Client: The target is the HTH-type transcriptional regulator SarZ from Petrotoga: MFRSTGSFMKKELESYNIGKGQFLFFMYLLKNGDGISQENLSEELNIDKGTTARALNVLINNNYVIKKVDTKDHRINRIYLTDKARKIEKEIEKLNIKWEEIMTYGISEEELKVFENVLDKMLNNLHNVKLKEEVK

The starting design is a 73-residue minibinder: SILKILVFLLALLVLLLVRRAEDPDEKRKGQQLFFVAMIIVGSDDDDPDDERAVIQELRKFIARVRREERRRQ

Modelled complex:
């Protein structure tokens, strides 16, 4: 089930020619706003500078972002979304709305409340496993 | 991978929170996080850096939304 969900979303992203290596940077800019420096983007995502530069170059070549030198500090490159990128944001919103409707069809509010409680318990169990791995 | 399982479960929780959220900006941000999470889960490759980054963002969103819900009660 969850692989089918991810494959559906991935297929839509491929129609926009955005690869796996670029989508995290792309979505970060959509969510948090553009104008961030390339160095801050690397730091915020905790992804090395080389990987960040390569991903941004692909997005530039596909006309999703542009890089501008900061007018006050010429050592800083700032990353901006294009109009093409913002059109994709609207399509992603449509997909998410439709997906939510599909996923919750025929499920009562009571059932969803129980499911949330089950999710919390499962997440707590996984957290405890991660803690044991870190201590060892 | 255990990280993808964690991403998936957190994303489902975000979906439930987004569904009942009243603030349009919170709904939009949560929907974007859900989309990113599903891309990560559906990937054939494991990338721990991407997975950890998405987990961190999902956890921050959940904590903030639940804090705001408690404040309204």
């Amino acid at each position: 089930m969850f692989r089918s969900t991810g494959s559906f979303m991935k297929k839509e992203l491929e129609s926009y020619n955005i690869g796996k290596g670029q989508f995290l940077f792309f979505m970060y800019l959509l969510k948090n706003g553009d104008g961030i420096s390339q160095e801050n983007l690397s730091e915020e995502l905790n992804i090395d500078k080389g990987t960040t530069a390569r991903a941004l170059n692909v997005l530039i070549n596909n006309n999703y972002v542009i890089k501008k030198v900061d007018t006050k500090d010429h050592r800083i490159n700032r990353i901006y979304l294009t109009d093409k990128a913002r059109k994709i944001e609207k399509e992603i919103e449509k997909l998410n709305i439709k997906w939510e409707e599909i996923m919750t069809y025929g499920i009562s509010e009571e059932e969803l409340k129980v499911f949330e409680n089950v999710l919390d318990k499962m997440l707590n169990n996984l957290h405890n496993v991660k803690l044991k791995e870190e201590v060892k | 991978s255990i990280l993808k399982i964690l991403v998936f479960l957190l994303a489902l929780l975000v979906l439930l929170l987004v569904r009942r959220a009243e603030d349009p900006d919170e709904k939009r941000k949560g929907q974007q996080l859900f989309f990113v999470a599903m891309i990560i889960v559906g990937s054939d490759d494991d990338d721990p850096d991407d997975e950890r980054a998405v987990i961190q963002e999902l956890r921050k969103f959940i904590a903030r939304v639940r804090r705001e819900e408690r404040r309204r009660q």

How does it sit on the target?

Consultant: All structures and binding effects here are computed rather than measured, and may be mistaken. The binder's first helix lays Leu9, Leu12 and Leu16 along a hydrophobic strip that includes target Leu112, Phe115, Leu119 and Leu123. Its second helix sets Phe35, Val36 and Ile39 among target Met9, Leu13, Phe23 and Met27. The following loop and third helix add salt bridges, including binder Asp44 with target Arg3.

Client: Would you expect E57V to make a stronger or weaker binder?

Consultant: Weaker, by prediction. Binder Glu57, in the third helix, forms a salt bridge with target Lys31. Valine is short and uncharged and only grazes that lysine, which probably explains the loss. The starting design remains the current lead.

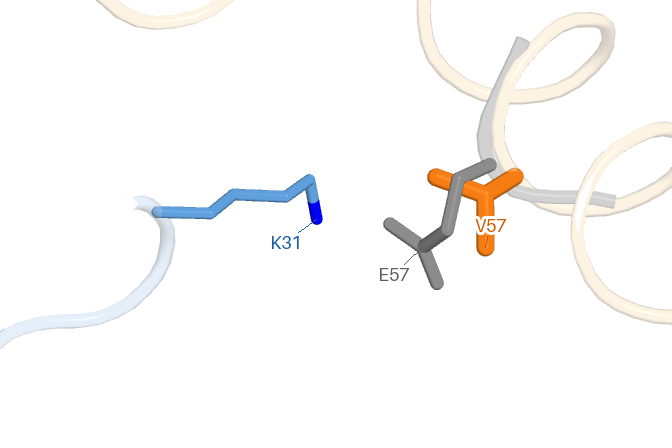
E57V beside target Lys31, with the old side chain gray, the new one orange and target residues blue. The close-ups each come from a single predicted structure, whose polar contacts are dashed; a bond that most other predictions lack is treated as absent in the text.

Client: Should K29Y be considered a downgrade from the current lead?

Consultant: No, a predicted upgrade. Binder Lys29, in the second helix, hardly meets target Lys31, whereas tyrosine rests against target Met27, Tyr28 and Lys31. A broad ring plausibly suits this patch better than a positive charge beside another lysine. Some contacts elsewhere shift or drop out, but K29Y is carried forward.

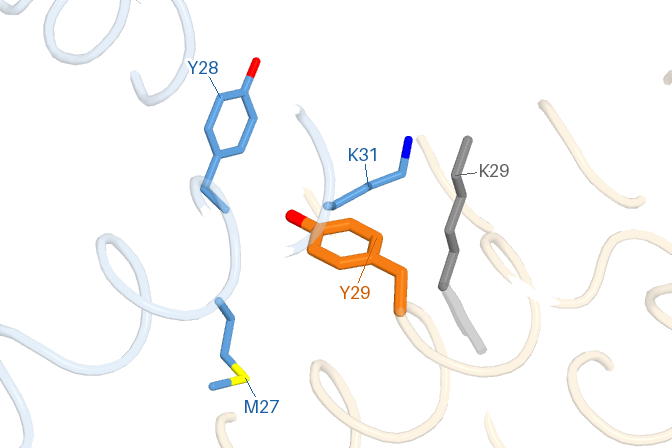
K29Y with target Met27, Tyr28 and Lys31.

Client: Does S43E+E57T reduce predicted binding?

Consultant: Yes, it is predicted to reduce it. In the binder's loop, Ser43 hydrogen-bonds to target Lys20; glutamate instead makes a salt bridge with target Lys10 and a backbone hydrogen bond to target Arg3. Binder Glu57 lies against target Tyr28 and Leu45 in the current lead, and threonine keeps no lasting contact. As with valine, short reach may be the problem, though this trial cannot separate the substitutions. Neither is kept.

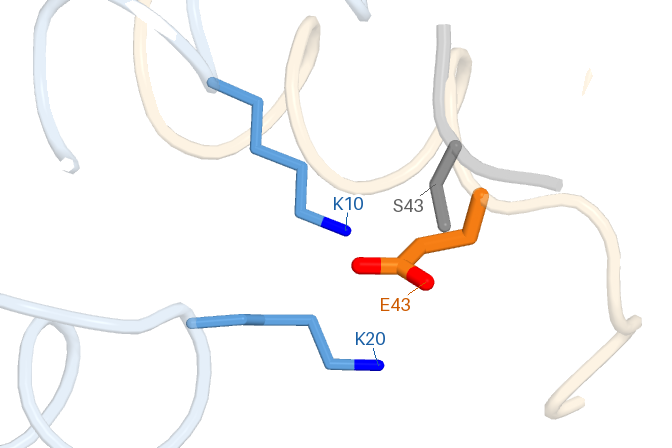
S43E with target Lys10 and Lys20.

Client: What does E26L+D49Y do to binding?

Consultant: It weakens modelled binding. Binder Glu26, in the second helix, just brushes target Lys31, and leucine finds no stable partner. In the third helix, replacing binder Asp49 removes a like charge near target Asp48, but the tyrosine only skims target Ile47. Both new side chains may add hydrophobic surface with little to bury it against. The pair is dropped.

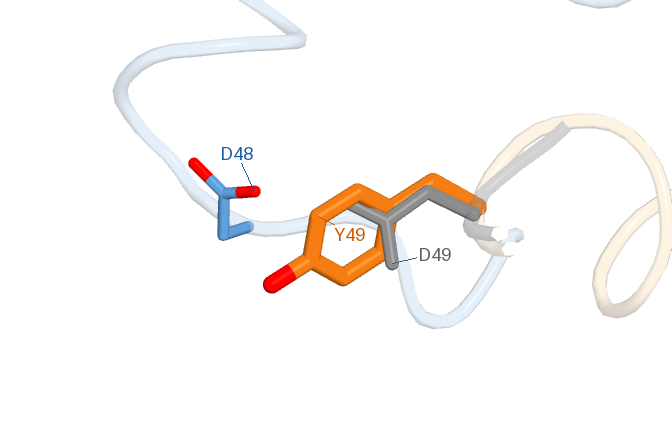
D49Y with target Asp48.

Client: If L13N were made, would you expect a stronger or weaker binder?

Consultant: Weaker, the prediction says. Binder Leu13, in the first helix, leans on target Glu116, while asparagine hydrogen-bonds to target Asp120. A polar group must shed water to form such a bond, so it may not repay the lost packing. Leucine stays.

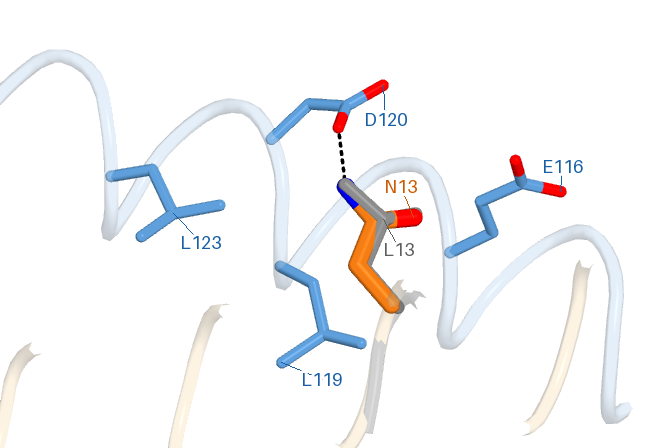
L13N with target Glu116, Leu119, Asp120 and Leu123.

Client: Would Y29E+V41L count as a downgrade?

Consultant: Yes, a computed downgrade, so it is set aside. Glutamate at binder position 29 still touches target Lys31 but gives up target Met27 and Tyr28. Binder position 41, in the second helix, meets target Phe2 with either side chain. Losing the ring is the likelier cause, although the pair does not prove it.

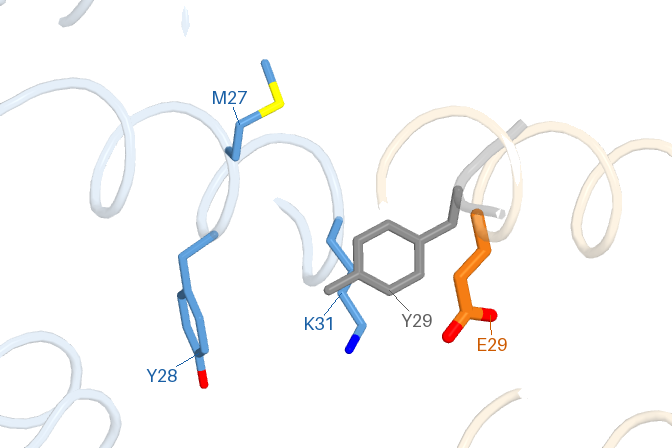
Y29E with target Met27, Tyr28 and Lys31.

Client: Does Y29T alone reduce modelled binding?

Consultant: Yes, modelled binding falls. Threonine likewise reaches only target Lys31, leaving target Met27 and Tyr28 without the ring. This trial isolates the position and supports the idea that a large side chain is needed to span the patch. Binder Tyr29 is retained.

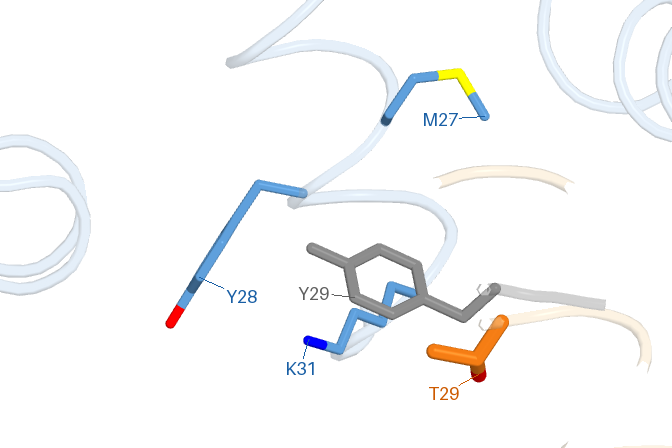
Y29T with target Met27, Tyr28 and Lys31.

Client: What does L6H do to binding?

Consultant: Nothing notable; predicted binding holds steady. Binder Leu6, early in the first helix, rests on target Leu126. Histidine preserves that contact and adds a hydrogen bond to target Lys130, perhaps worth little in competition with water. The current lead is unchanged.

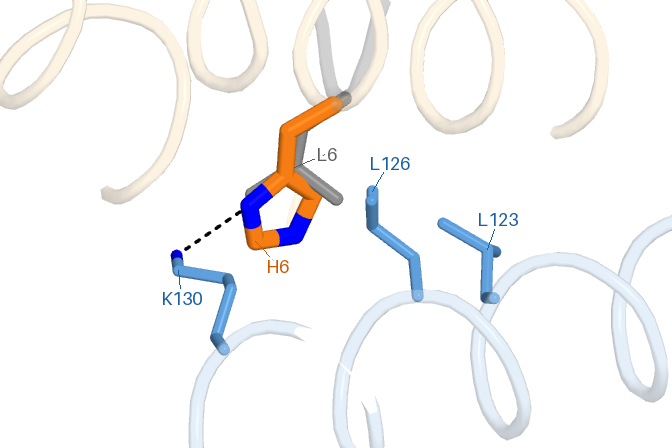
L6H with target Leu123, Leu126 and Lys130.

Client: With Q31R, would you predict a stronger or weaker binder?

Consultant: Stronger, as computed. Binder Gln31, in the second helix, lies against target Asn96 and hydrogen-bonds to target Glu100. Arginine forms salt bridges with target Glu93 and Glu100 while running along target Asn96 and Ile97. Its length and positive charge appear well matched to this acidic stretch. Q31R joins K29Y in the current lead.

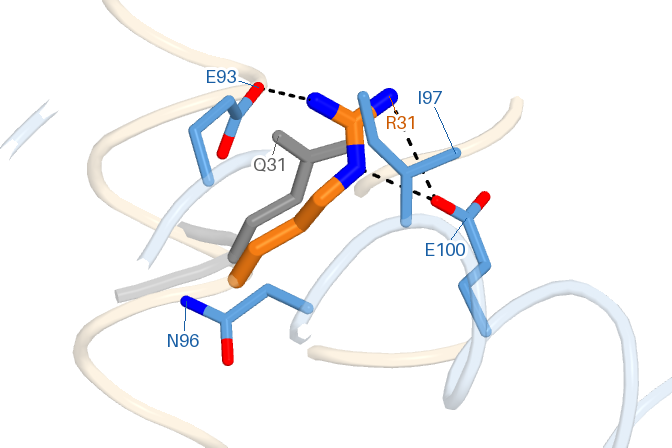
Q31R with target Glu93, Asn96, Ile97 and Glu100.

Client: Should we regard F8I as a downgrade?

Consultant: No, essentially a lateral move in the predictions. Binder Phe8, in the first helix, touches target Phe2, and isoleucine has no persistent target contact. That aromatic pairing therefore seems to contribute little. The substitution is not adopted.

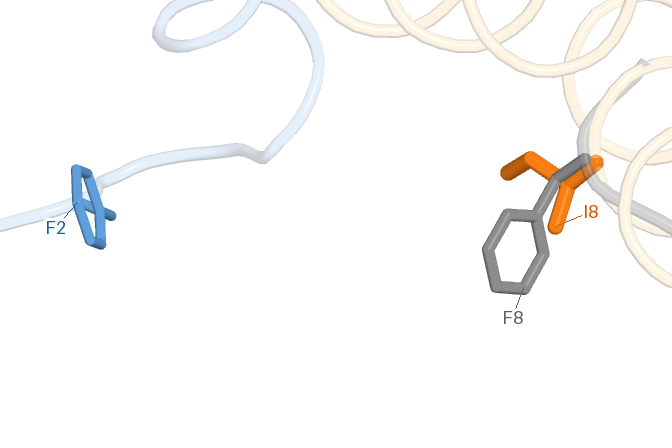
F8I with target Phe2.

Client: Is R31Y expected to reduce binding?

Consultant: Yes, a reduction is expected. Tyrosine still lies along target Asn96 and Ile97 and hydrogen-bonds to target Glu100, but the salt bridges to target Glu93 and Glu100 disappear. Neutral glutamine and tyrosine both trail arginine, which points to charge as the useful feature. Binder Arg31 stays.

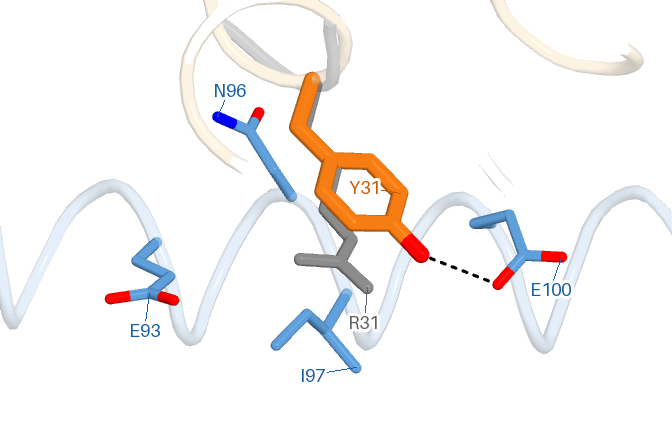
R31Y with target Glu93, Asn96, Ile97 and Glu100.

Client: How does F35W affect binding?

Consultant: Computed binding stays about level. Binder Phe35 nestles among target Met9, Leu13, Phe23, Ile92, Leu95 and Asn96. Tryptophan keeps target Met9 and Asn96, hydrogen-bonds to the latter, and exchanges the rest for target Thr5 and Trp99. The gains and losses apparently cancel, and the current lead keeps phenylalanine.

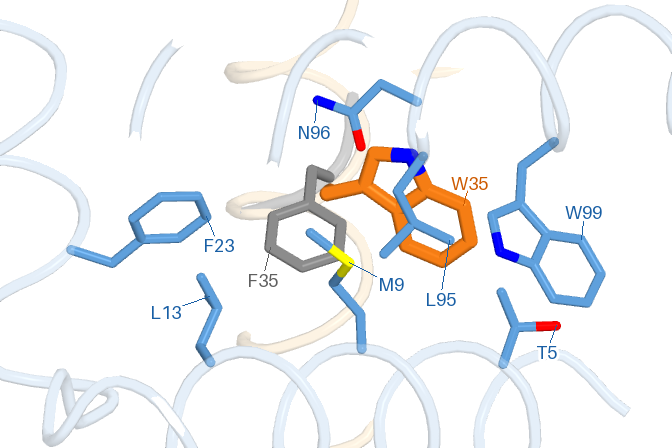
F35W with target Thr5, Met9, Leu13, Phe23, Leu95, Asn96 and Trp99.

Client: If L16Y+D44E were made, would you expect a stronger or weaker binder?

Consultant: Far weaker, by prediction. Binder Leu16, in the first helix, fits against target Leu112, Phe115 and Glu116, and tyrosine loses the phenylalanine contact. In the loop, binder Asp44 pairs with target Arg3, but glutamate, despite its identical charge, holds no steady contact. Either loss could matter, and both substitutions are discarded.

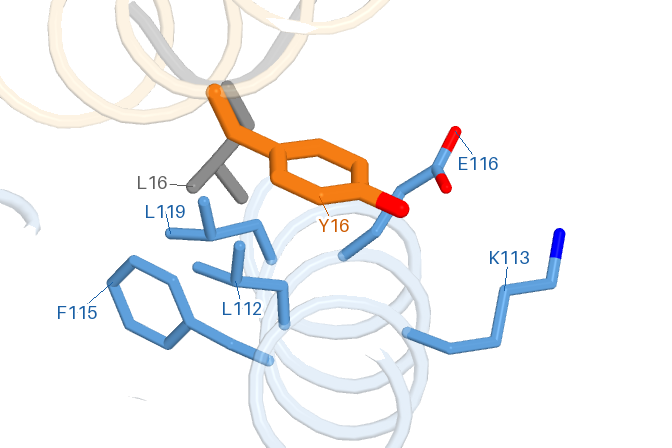
L16Y with target Leu112, Lys113, Phe115, Glu116 and Leu119.

Client: Is L13H a downgrade from the current lead?

Consultant: Yes, a predicted downgrade. Histidine stays against target Glu116 and adds a hydrogen bond to it, so the local contacts do not explain the decline. Taken with asparagine, it suggests that binder position 13 prefers a nonpolar side chain even when a polar one finds a partner. Leucine remains.

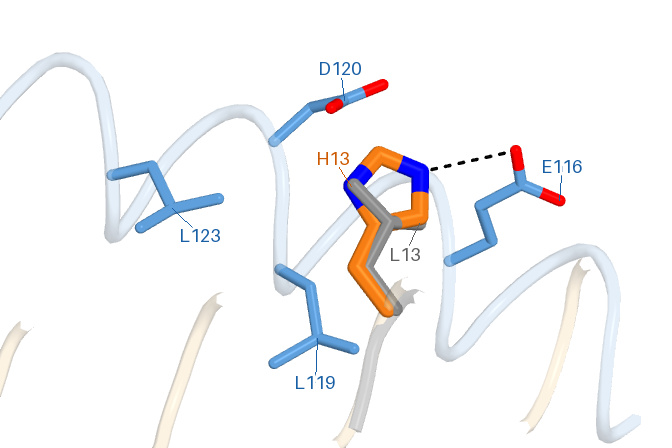
L13H with target Glu116, Leu119, Asp120 and Leu123.

Client: Does L16F reduce computed binding?

Consultant: Yes, computed binding drops. Phenylalanine retains target Leu112 and Phe115 but trades target Glu116 for Thr104. An aromatic ring may be too bulky to seat well here, which would also fit the tyrosine variant. It is not carried forward.

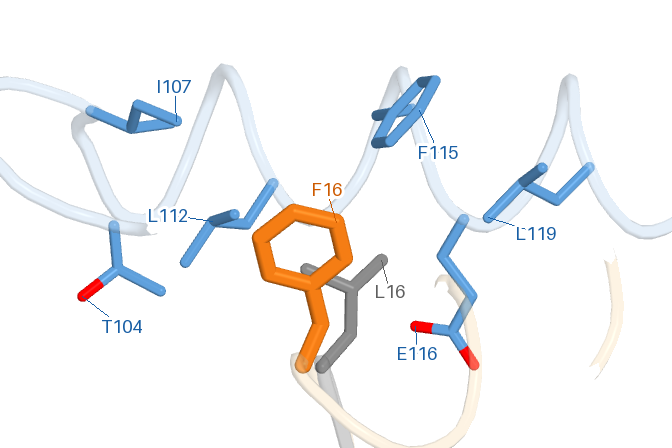
L16F with target Thr104, Ile107, Leu112, Phe115, Glu116 and Leu119.

Client: What does L16V+V36L do to binding?

Consultant: It strengthens predicted binding. Binder Val16 lets go of target Glu116 but keeps the hydrophobic partners, target Leu112 and Phe115. In the second helix, binder Val36 touches target Phe23 and Met27, whereas the longer leucine reaches target Lys20, Phe23 and Leu24. Binder Leu12 also gains contact with target Phe115, and binder Leu15 with target Thr104. The helices may settle more snugly, but neither substitution can be credited alone. Both enter the current lead.

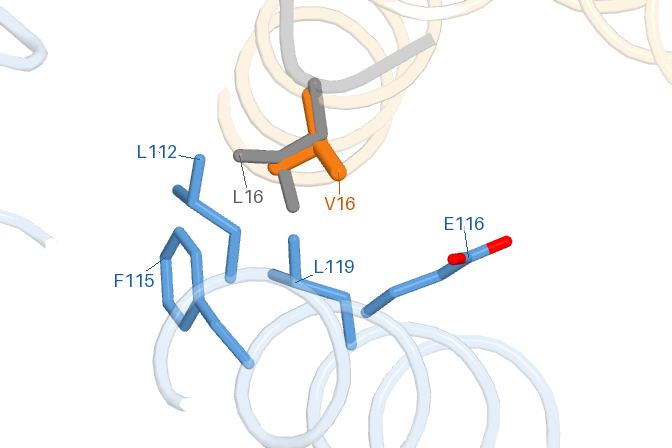
L16V with target Leu112, Phe115, Glu116 and Leu119.

Client: Would you expect Y29S+Q32Y to give a stronger or weaker binder?

Consultant: Much weaker, as modelled. Serine at binder position 29 keeps target Lys31 but loses target Met27. Binder Gln32, in the same helix, touches target Phe23 and Met27; tyrosine there meets target Met27 and Ile92 and hydrogen-bonds to target Glu89. Salt bridges from binder Arg19 to target Glu109 and binder Glu26 to target Lys31 also vanish. The decline fits the earlier replacements of binder Tyr29, though Q32Y may share the blame. Neither is kept.

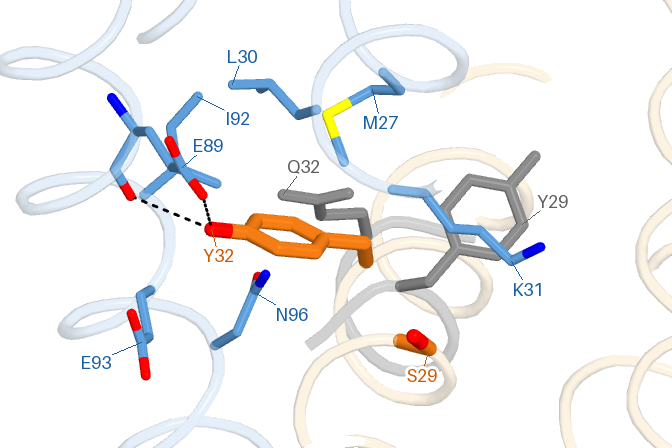
Y29S+Q32Y with target Met27, Leu30, Lys31, Glu89, Ile92, Glu93 and Asn96.

Client: Which design ranks best overall?

Consultant: The one carrying L16V+K29Y+Q31R+V36L. It is predicted to bind far better than the start, with a confidently modelled interface. Its sequence is: SILKILVFLLALLVLVLVRRAEDPDEKRYGRQLFFLAMIIVGSDDDDPDDERAVIQELRKFIARVRREERRRQ

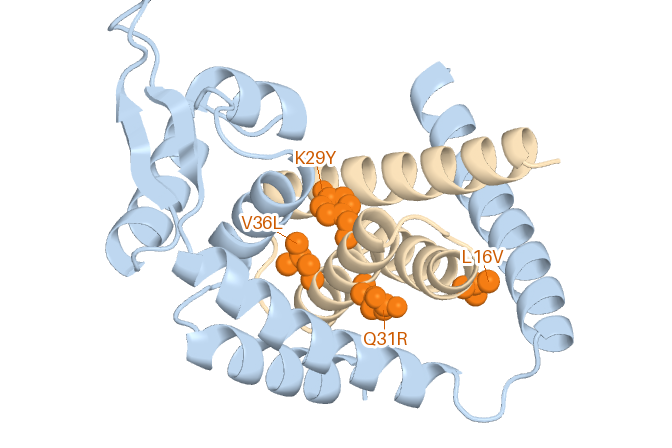
The whole final complex, with the target pale blue, the binder pale orange and the side chains of L16V+K29Y+Q31R+V36L as orange spheres.

Client: What does this target want from a binder?

Consultant: The predictions favor close hydrophobic packing from the first two helices, flanked by matched charges. On the binder's first helix, that means leucine at 13 and a modest aliphatic side chain at 16, facing target Leu112 and Phe115. On the second, they favor tyrosine at 29 over target Met27 and Lys31, arginine at 31 between target Glu93 and Glu100, phenylalanine or tryptophan at 35, and leucine at 36 when paired with valine at 16. Binder Glu57 looks worth keeping, as may Asp44, while positions 6 and 8 tolerate the substitutions tried.

They disfavor polar residues at binder position 13, aromatic rings at 16, loss of the ring at 29, loss of the charge at 31 and short branched side chains at 57. An added hydrogen bond is not enough to expect tighter binding here, particularly when it comes at the expense of packing or a salt bridge.